# A nanobody against dynein light chain

The starting design is a 118-residue nanobody that sits across a mostly helical face of a dynein light chain from Oligohymenophorea.

Target sequence: MNHEPEVKATDMEEDMIKRVKEIAINAVKEYKQEKQIAHYIKYEFDKIDGYGWNCIVGRNFGSHIIHQTKKYIFFKINELCLLLWKA

Starting nanobody: EVQLVESGGGVVQPGGSLRLSCAASGFTVSSRNMYWYRQAAGIERELIATILTTGFIIYVDSVKGRFTISRDNSENTMYLQMNSLRAEDTGLYYCARPGGPDYDGDYWGQGTLVTVSS

All structures and outcomes here are computed predictions, not laboratory measurements. Residues are numbered sequentially along each chain, rather than by an antibody scheme.

The binder's CDR1 forms hydrogen bonds with target N26, Y40 and E44. CDR2 lays hydrophobic side chains over target K18, R19, E22, I23 and I48, while CDR3 reaches target Y31, H39, Y43 and K47. Each substitution is made in the binder and judged against the parent, the best design so far.

## P98H

In CDR3, P98 rests against target Y43. With histidine here, the design comes out ahead in the prediction and becomes the parent. H98 lies against target K47, binder P101 gains contact with target Q36 and H39, and the backbone of binder Y59 bonds to target R19. Some contacts disappear, including the bond from binder Y37 to target K47, so the benefit probably reflects a wider resettling of the interface.

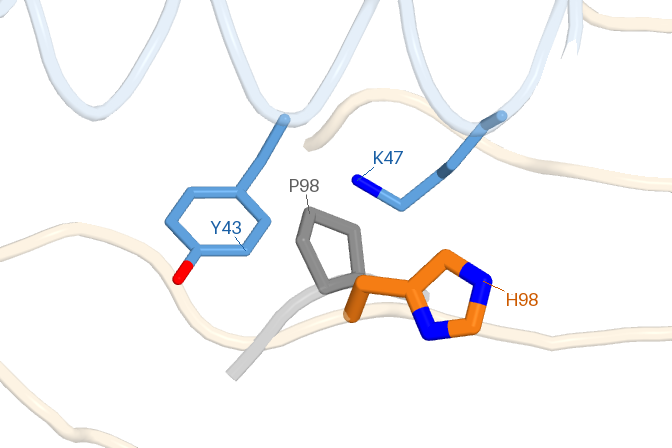
P98H beside target Y43 and K47, with the old side chain gray, the new one orange and target residues blue. Each close-up shows one of several predicted models, with close polar atoms joined by dashes; some don't hold up in repeat predictions, and the text doesn't count them.

## T53I

T53, in CDR2, is hydrogen-bonded to target N26. Isoleucine reduces predicted binding, and the parent stands. I53 touches target E30, but the N26 bond is gone, as is the bond from binder Y59 to target R19. The new packing apparently cannot repay these polar losses.

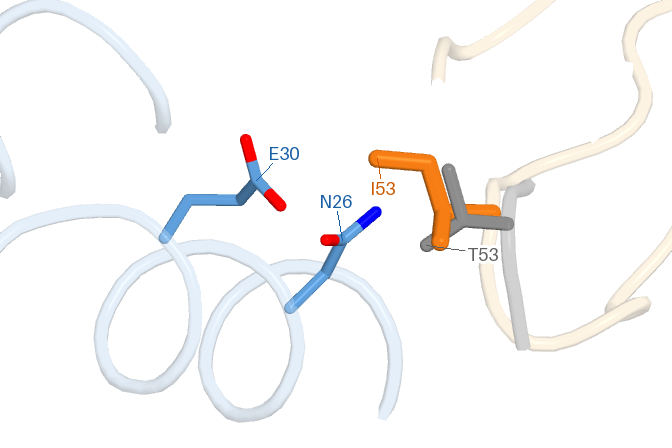
T53I with target N26 and E30.

## I58N

I58, also in CDR2, nestles among target R19, I23 and I48. Asparagine is predicted to be severely damaging. The nanobody can no longer be placed reliably, so no new contacts can be described. A polar amide is presumably a poor match for this largely hydrophobic patch.

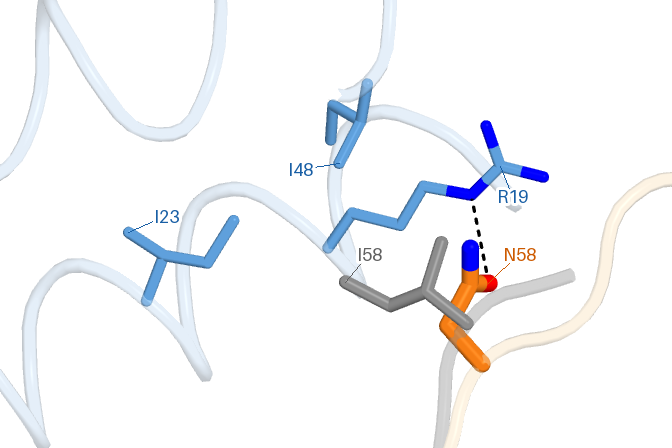
I58N near target R19, I23 and I48.

## D102L

D102 in CDR3 only grazes target Y31. Leucine improves predicted binding and is carried forward alongside H98. L102 settles against Y31, suggesting that the aromatic ring is better served by a hydrocarbon neighbor than by a carboxylate, which is costly to remove from water.

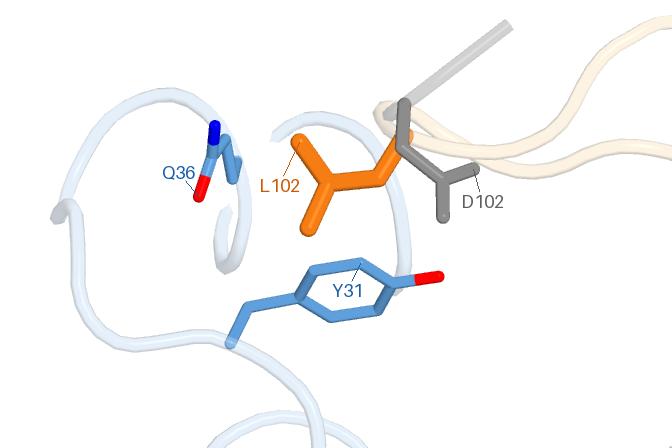
D102L alongside target Y31 and Q36.

## T53I in the L102 parent

Binder T53 still bonds to target N26 when isoleucine is tried again. This design falls far behind in the prediction. As before, I53 meets target E30, while the N26 bond and the link from binder Y59 to target R19 are lost. The contacts do not explain why the penalty is larger.

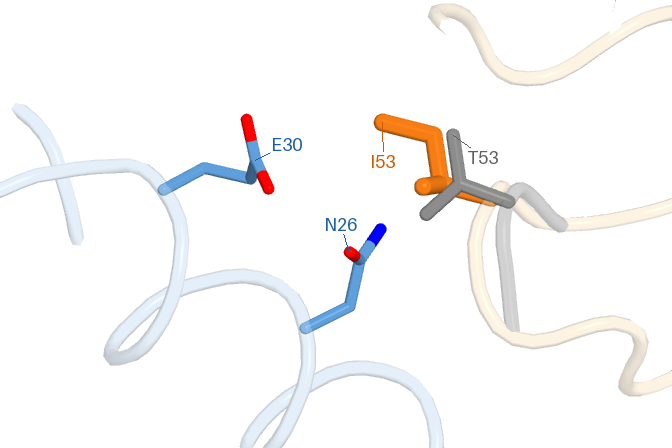
T53I in the L102 parent, with target N26 and E30.

## T53S

Serine removes the methyl group from T53, the binder's partner for target N26. Predicted binding is essentially unchanged, and the parent keeps threonine. S53 preserves the hydrogen bond, which suggests that the bond matters more than the methyl.

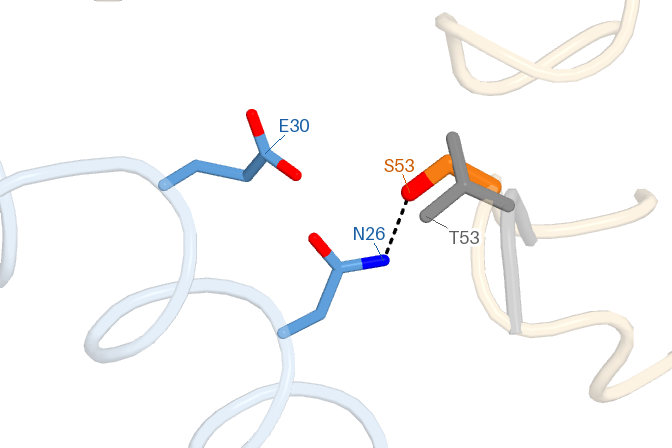
Target N26 and E30 around the T53S substitution.

## T50Y

T50 in CDR2 makes only glancing contact with target I48. The tyrosine design comes out behind in the prediction. Y50 does press against I48, but binder F56 loses its contact with target R19. Making room for the ring may disturb the neighboring CDR2 packing.

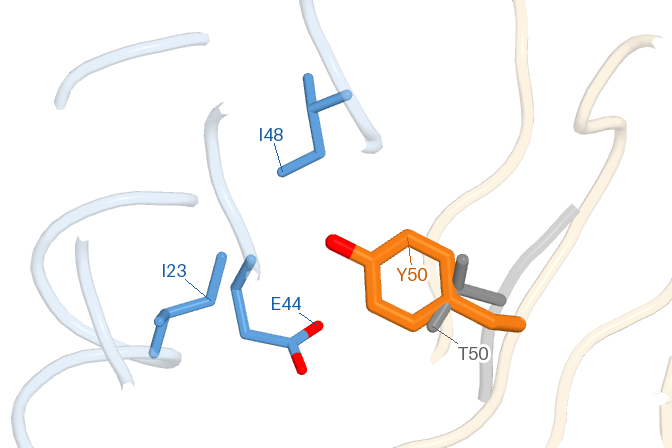
T50Y with target I23, E44 and I48.

## H98P

This substitution returns H98, which lies against target K47, to the original proline. Predicted binding is greatly reduced. P98 scarcely reaches target Y43, and binder P101 loses its packing with target H39. Gains elsewhere, including a salt bridge from binder D106 to target K47, evidently do not compensate. Histidine seems to seat CDR3 better.

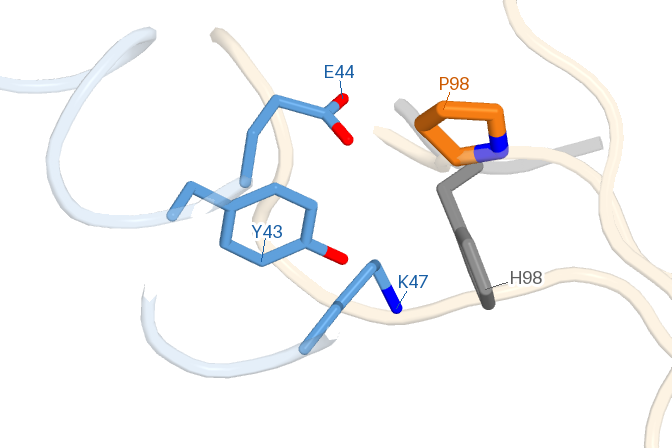
H98P near target Y43, E44 and K47.

## Y35D

Y35 in CDR1 hydrogen-bonds to target E44 and leans on target K47. Aspartate is predicted to be highly damaging, even though D35 forms a salt bridge with K47 and CDR3 gains hydrogen bonds. The likely costs are the loss of the tyrosine's packing and bond, and a negative charge placed near target E44.

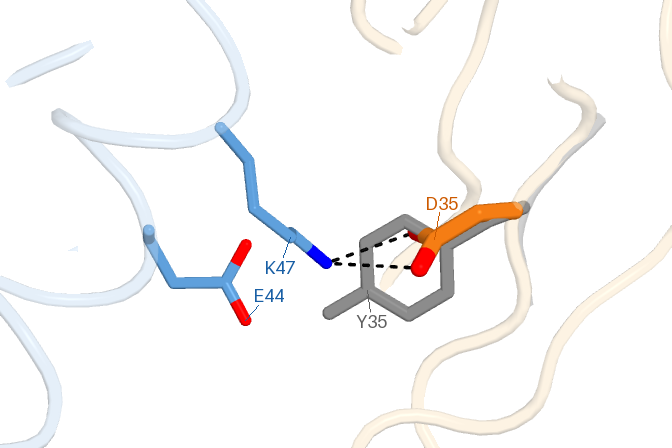
Y35D beside target E44 and K47.

## I58L

Leucine replaces its isomer I58, which contacts target R19, I23 and I48. Predicted binding is reduced. L58 keeps R19 and I48 but misses I23, and binder Y59 loses its backbone bond to target R19. The patch appears to select for branching pattern as well as hydrophobicity.

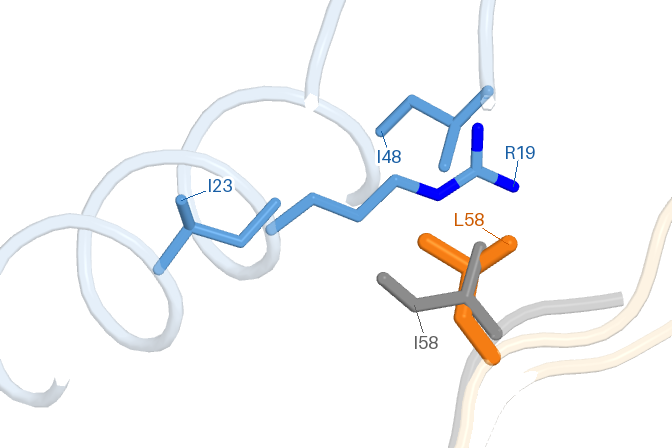
I58L with target R19, I23 and I48.

## P101K

P101 in CDR3 fits against target Y31, Q36, H39 and Y40. With lysine, the design trails the parent in the prediction. K101 merely brushes Y31, and binder L102 also loses its packing on that ring. A flexible, charged chain probably cannot reproduce proline's compact fit.

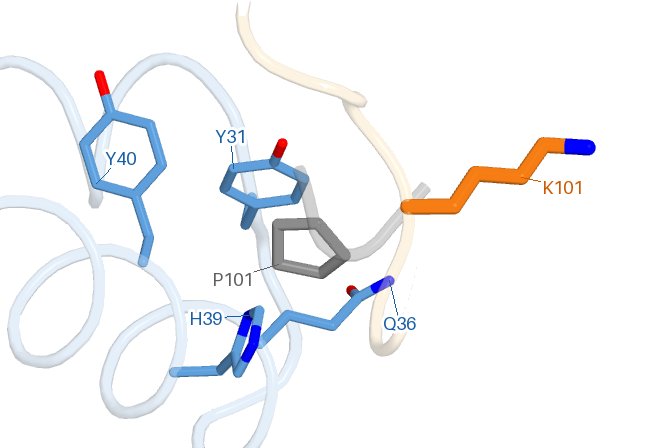
P101K among target Y31, Q36, H39 and Y40.

## P101W

Tryptophan takes the place of the same proline against target Y31, Q36, H39 and Y40. Predicted binding drops sharply. W101 reaches target K35 and keeps the other contacts except Y40, while binder L102 comes away from target Y31. The bulky ring may displace the loop.

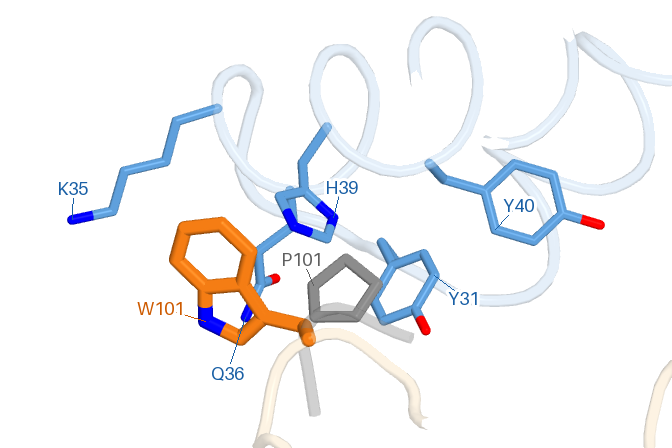
P101W with target Y31, K35, Q36, H39 and Y40.

## P101M

Methionine offers an unbranched, nonpolar chain where P101 meets target Y31, Q36, H39 and Y40. The design comes out far behind in the prediction. M101 loses only the Y40 contact, a small change for so large an effect. Since lysine, tryptophan and methionine all fall short, proline's restraint on the backbone may matter as much as its contacts.

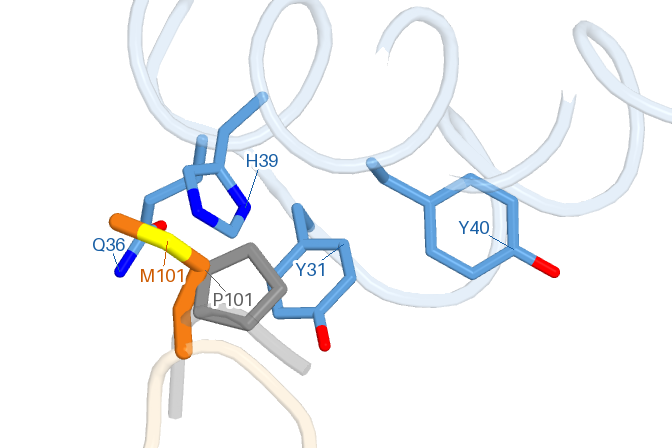
Target Y31, Q36, H39 and Y40 around P101M.

## N33Q

In the current parent, N33 of CDR1 hydrogen-bonds to target Y40. Glutamine is predicted to be advantageous, and this design becomes the parent. Q33 bonds to both Y40 and target E44, and also packs against Y40. Binder Y35 adds a bond to target K47, although some packing elsewhere is lost, including that of binder H98 on K47. The extra methylene probably gives the amide a more useful reach.

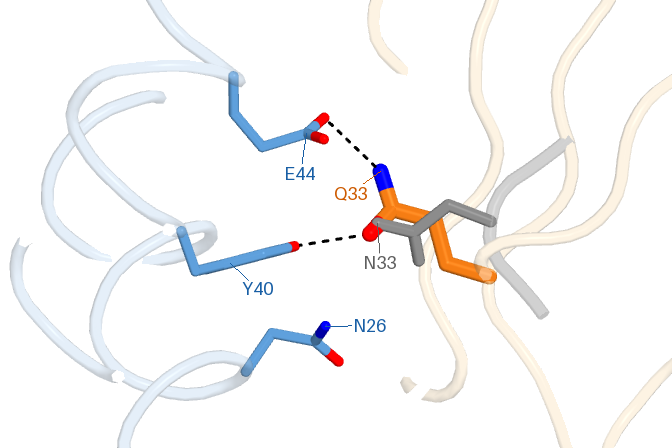
N33Q with target N26, Y40 and E44.

## L52F

L52 in CDR2 covers target E22, I23 and N26. Phenylalanine reduces predicted binding. F52 keeps I23 and N26, and binder T54 gains a bond to target E22. However, binder T53 loses its bond to N26, and binder Q33 its packing on target Y40. The larger ring seems to unsettle its neighbors.

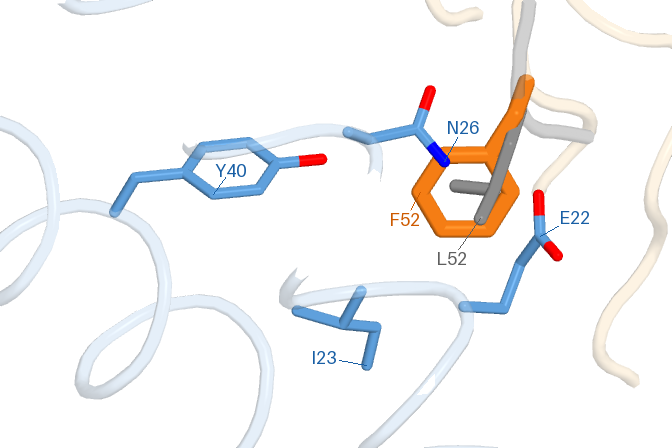
L52F near target E22, I23, N26 and Y40.

## Q33L

Binder Q33 bonds to target Y40 and E44 and rests on the Y40 ring. Leucine puts the design far behind in the prediction, and no dependable binding arrangement emerges. Its side chain cannot form hydrogen bonds, which is the likely cause.

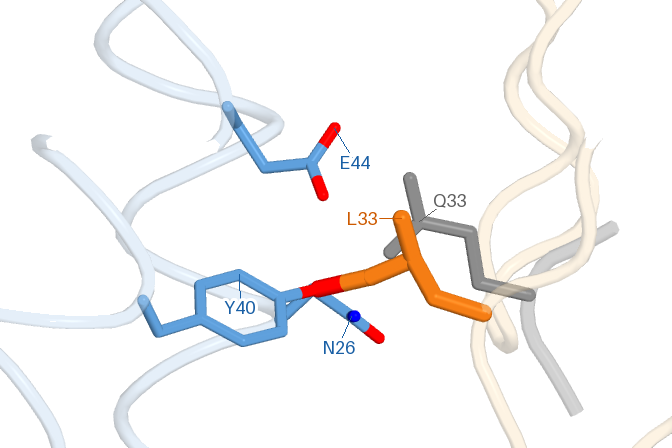
Q33L alongside target N26, Y40 and E44.

## Q33T

Threonine puts a shorter polar group where Q33 spans target Y40 and E44. The substitution is predicted to be damaging. T33 bonds to target N26 and Y40 but not E44, and binder Y59 loses its bond to target R19. Polarity appears to preserve part of glutamine's role, with length needed for the rest.

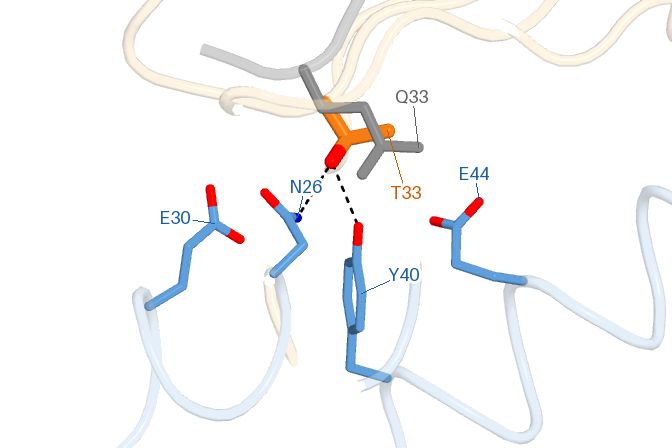
Q33T with target N26, E30, Y40 and E44.

## T53Q

Glutamine replaces T53 at its hydrogen bond with target N26. The change is predicted to be tolerated, with no clear gain, so threonine stays. Q53 bonds to N26 through its backbone. Taken with serine and isoleucine, this suggests that keeping a bond to N26 matters more than which group supplies it.

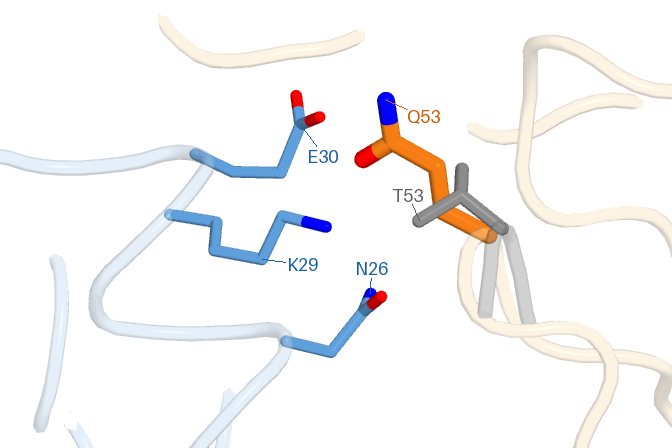
T53Q beside target N26, K29 and E30.

## F56R

F56 in CDR2 lies across target K18 and E22. With arginine, predicted binding is reduced, and the parent is retained. R56 packs against E22 and forms a salt bridge with it, but leaves K18, while binder H98 loses a bond to target Y31. A neutral ring may suit this patch of mixed charge better than a cation near target K18 and R19.

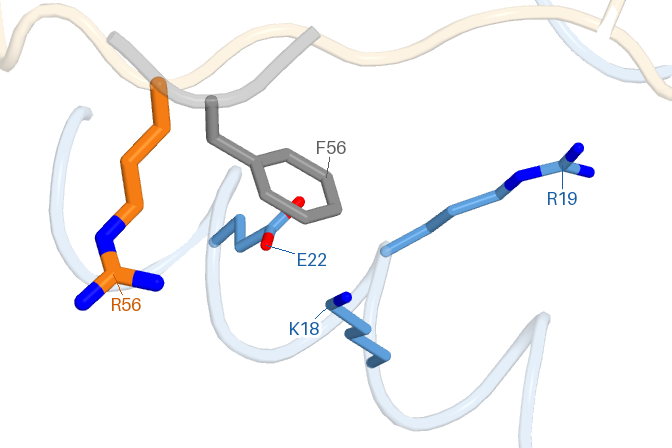
F56R with target K18, R19 and E22.

## N33Q, P98H and D102L together

The best design carries these three substitutions and comes out far ahead of the start in the prediction, with moderate confidence in its modelled interface.

Final nanobody: EVQLVESGGGVVQPGGSLRLSCAASGFTVSSRQMYWYRQAAGIERELIATILTTGFIIYVDSVKGRFTISRDNSENTMYLQMNSLRAEDTGLYYCARHGGPLYDGDYWGQGTLVTVSS

Some contacts have shifted along the way. Binder H98 now bonds to target Y31 and lies against target Y40, while binder L102 is no longer among the main contacts.

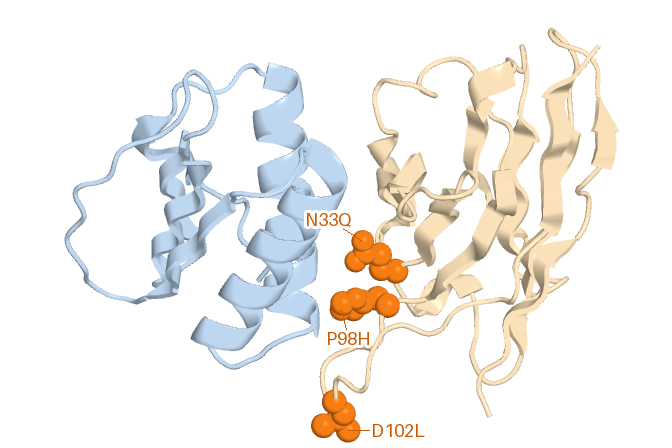
The final complex, with the target pale blue, the binder pale orange and the substituted side chains Q33, H98 and L102 as orange spheres.

## What this target wants from a binder

Around target Y40, E44 and K47, the predictions favor neutral side chains that both pack and hydrogen-bond: glutamine at binder position 33 and tyrosine at 35. In CDR2, they favor closely fitted hydrophobic residues at L52, F56 and I58, with a bond from position 53 to target N26, which threonine, serine and glutamine all allow. In CDR3, they prefer histidine to proline at 98, rigid proline at 101, and leucine to aspartate at 102.

The predictions disfavor nonpolar replacements at binder positions 33 and 53, larger aromatic residues at 50 and 52, and altered polarity or branching at 58. They also argue against trading the rings at 35 and 56 for charged groups, even when a new salt bridge results.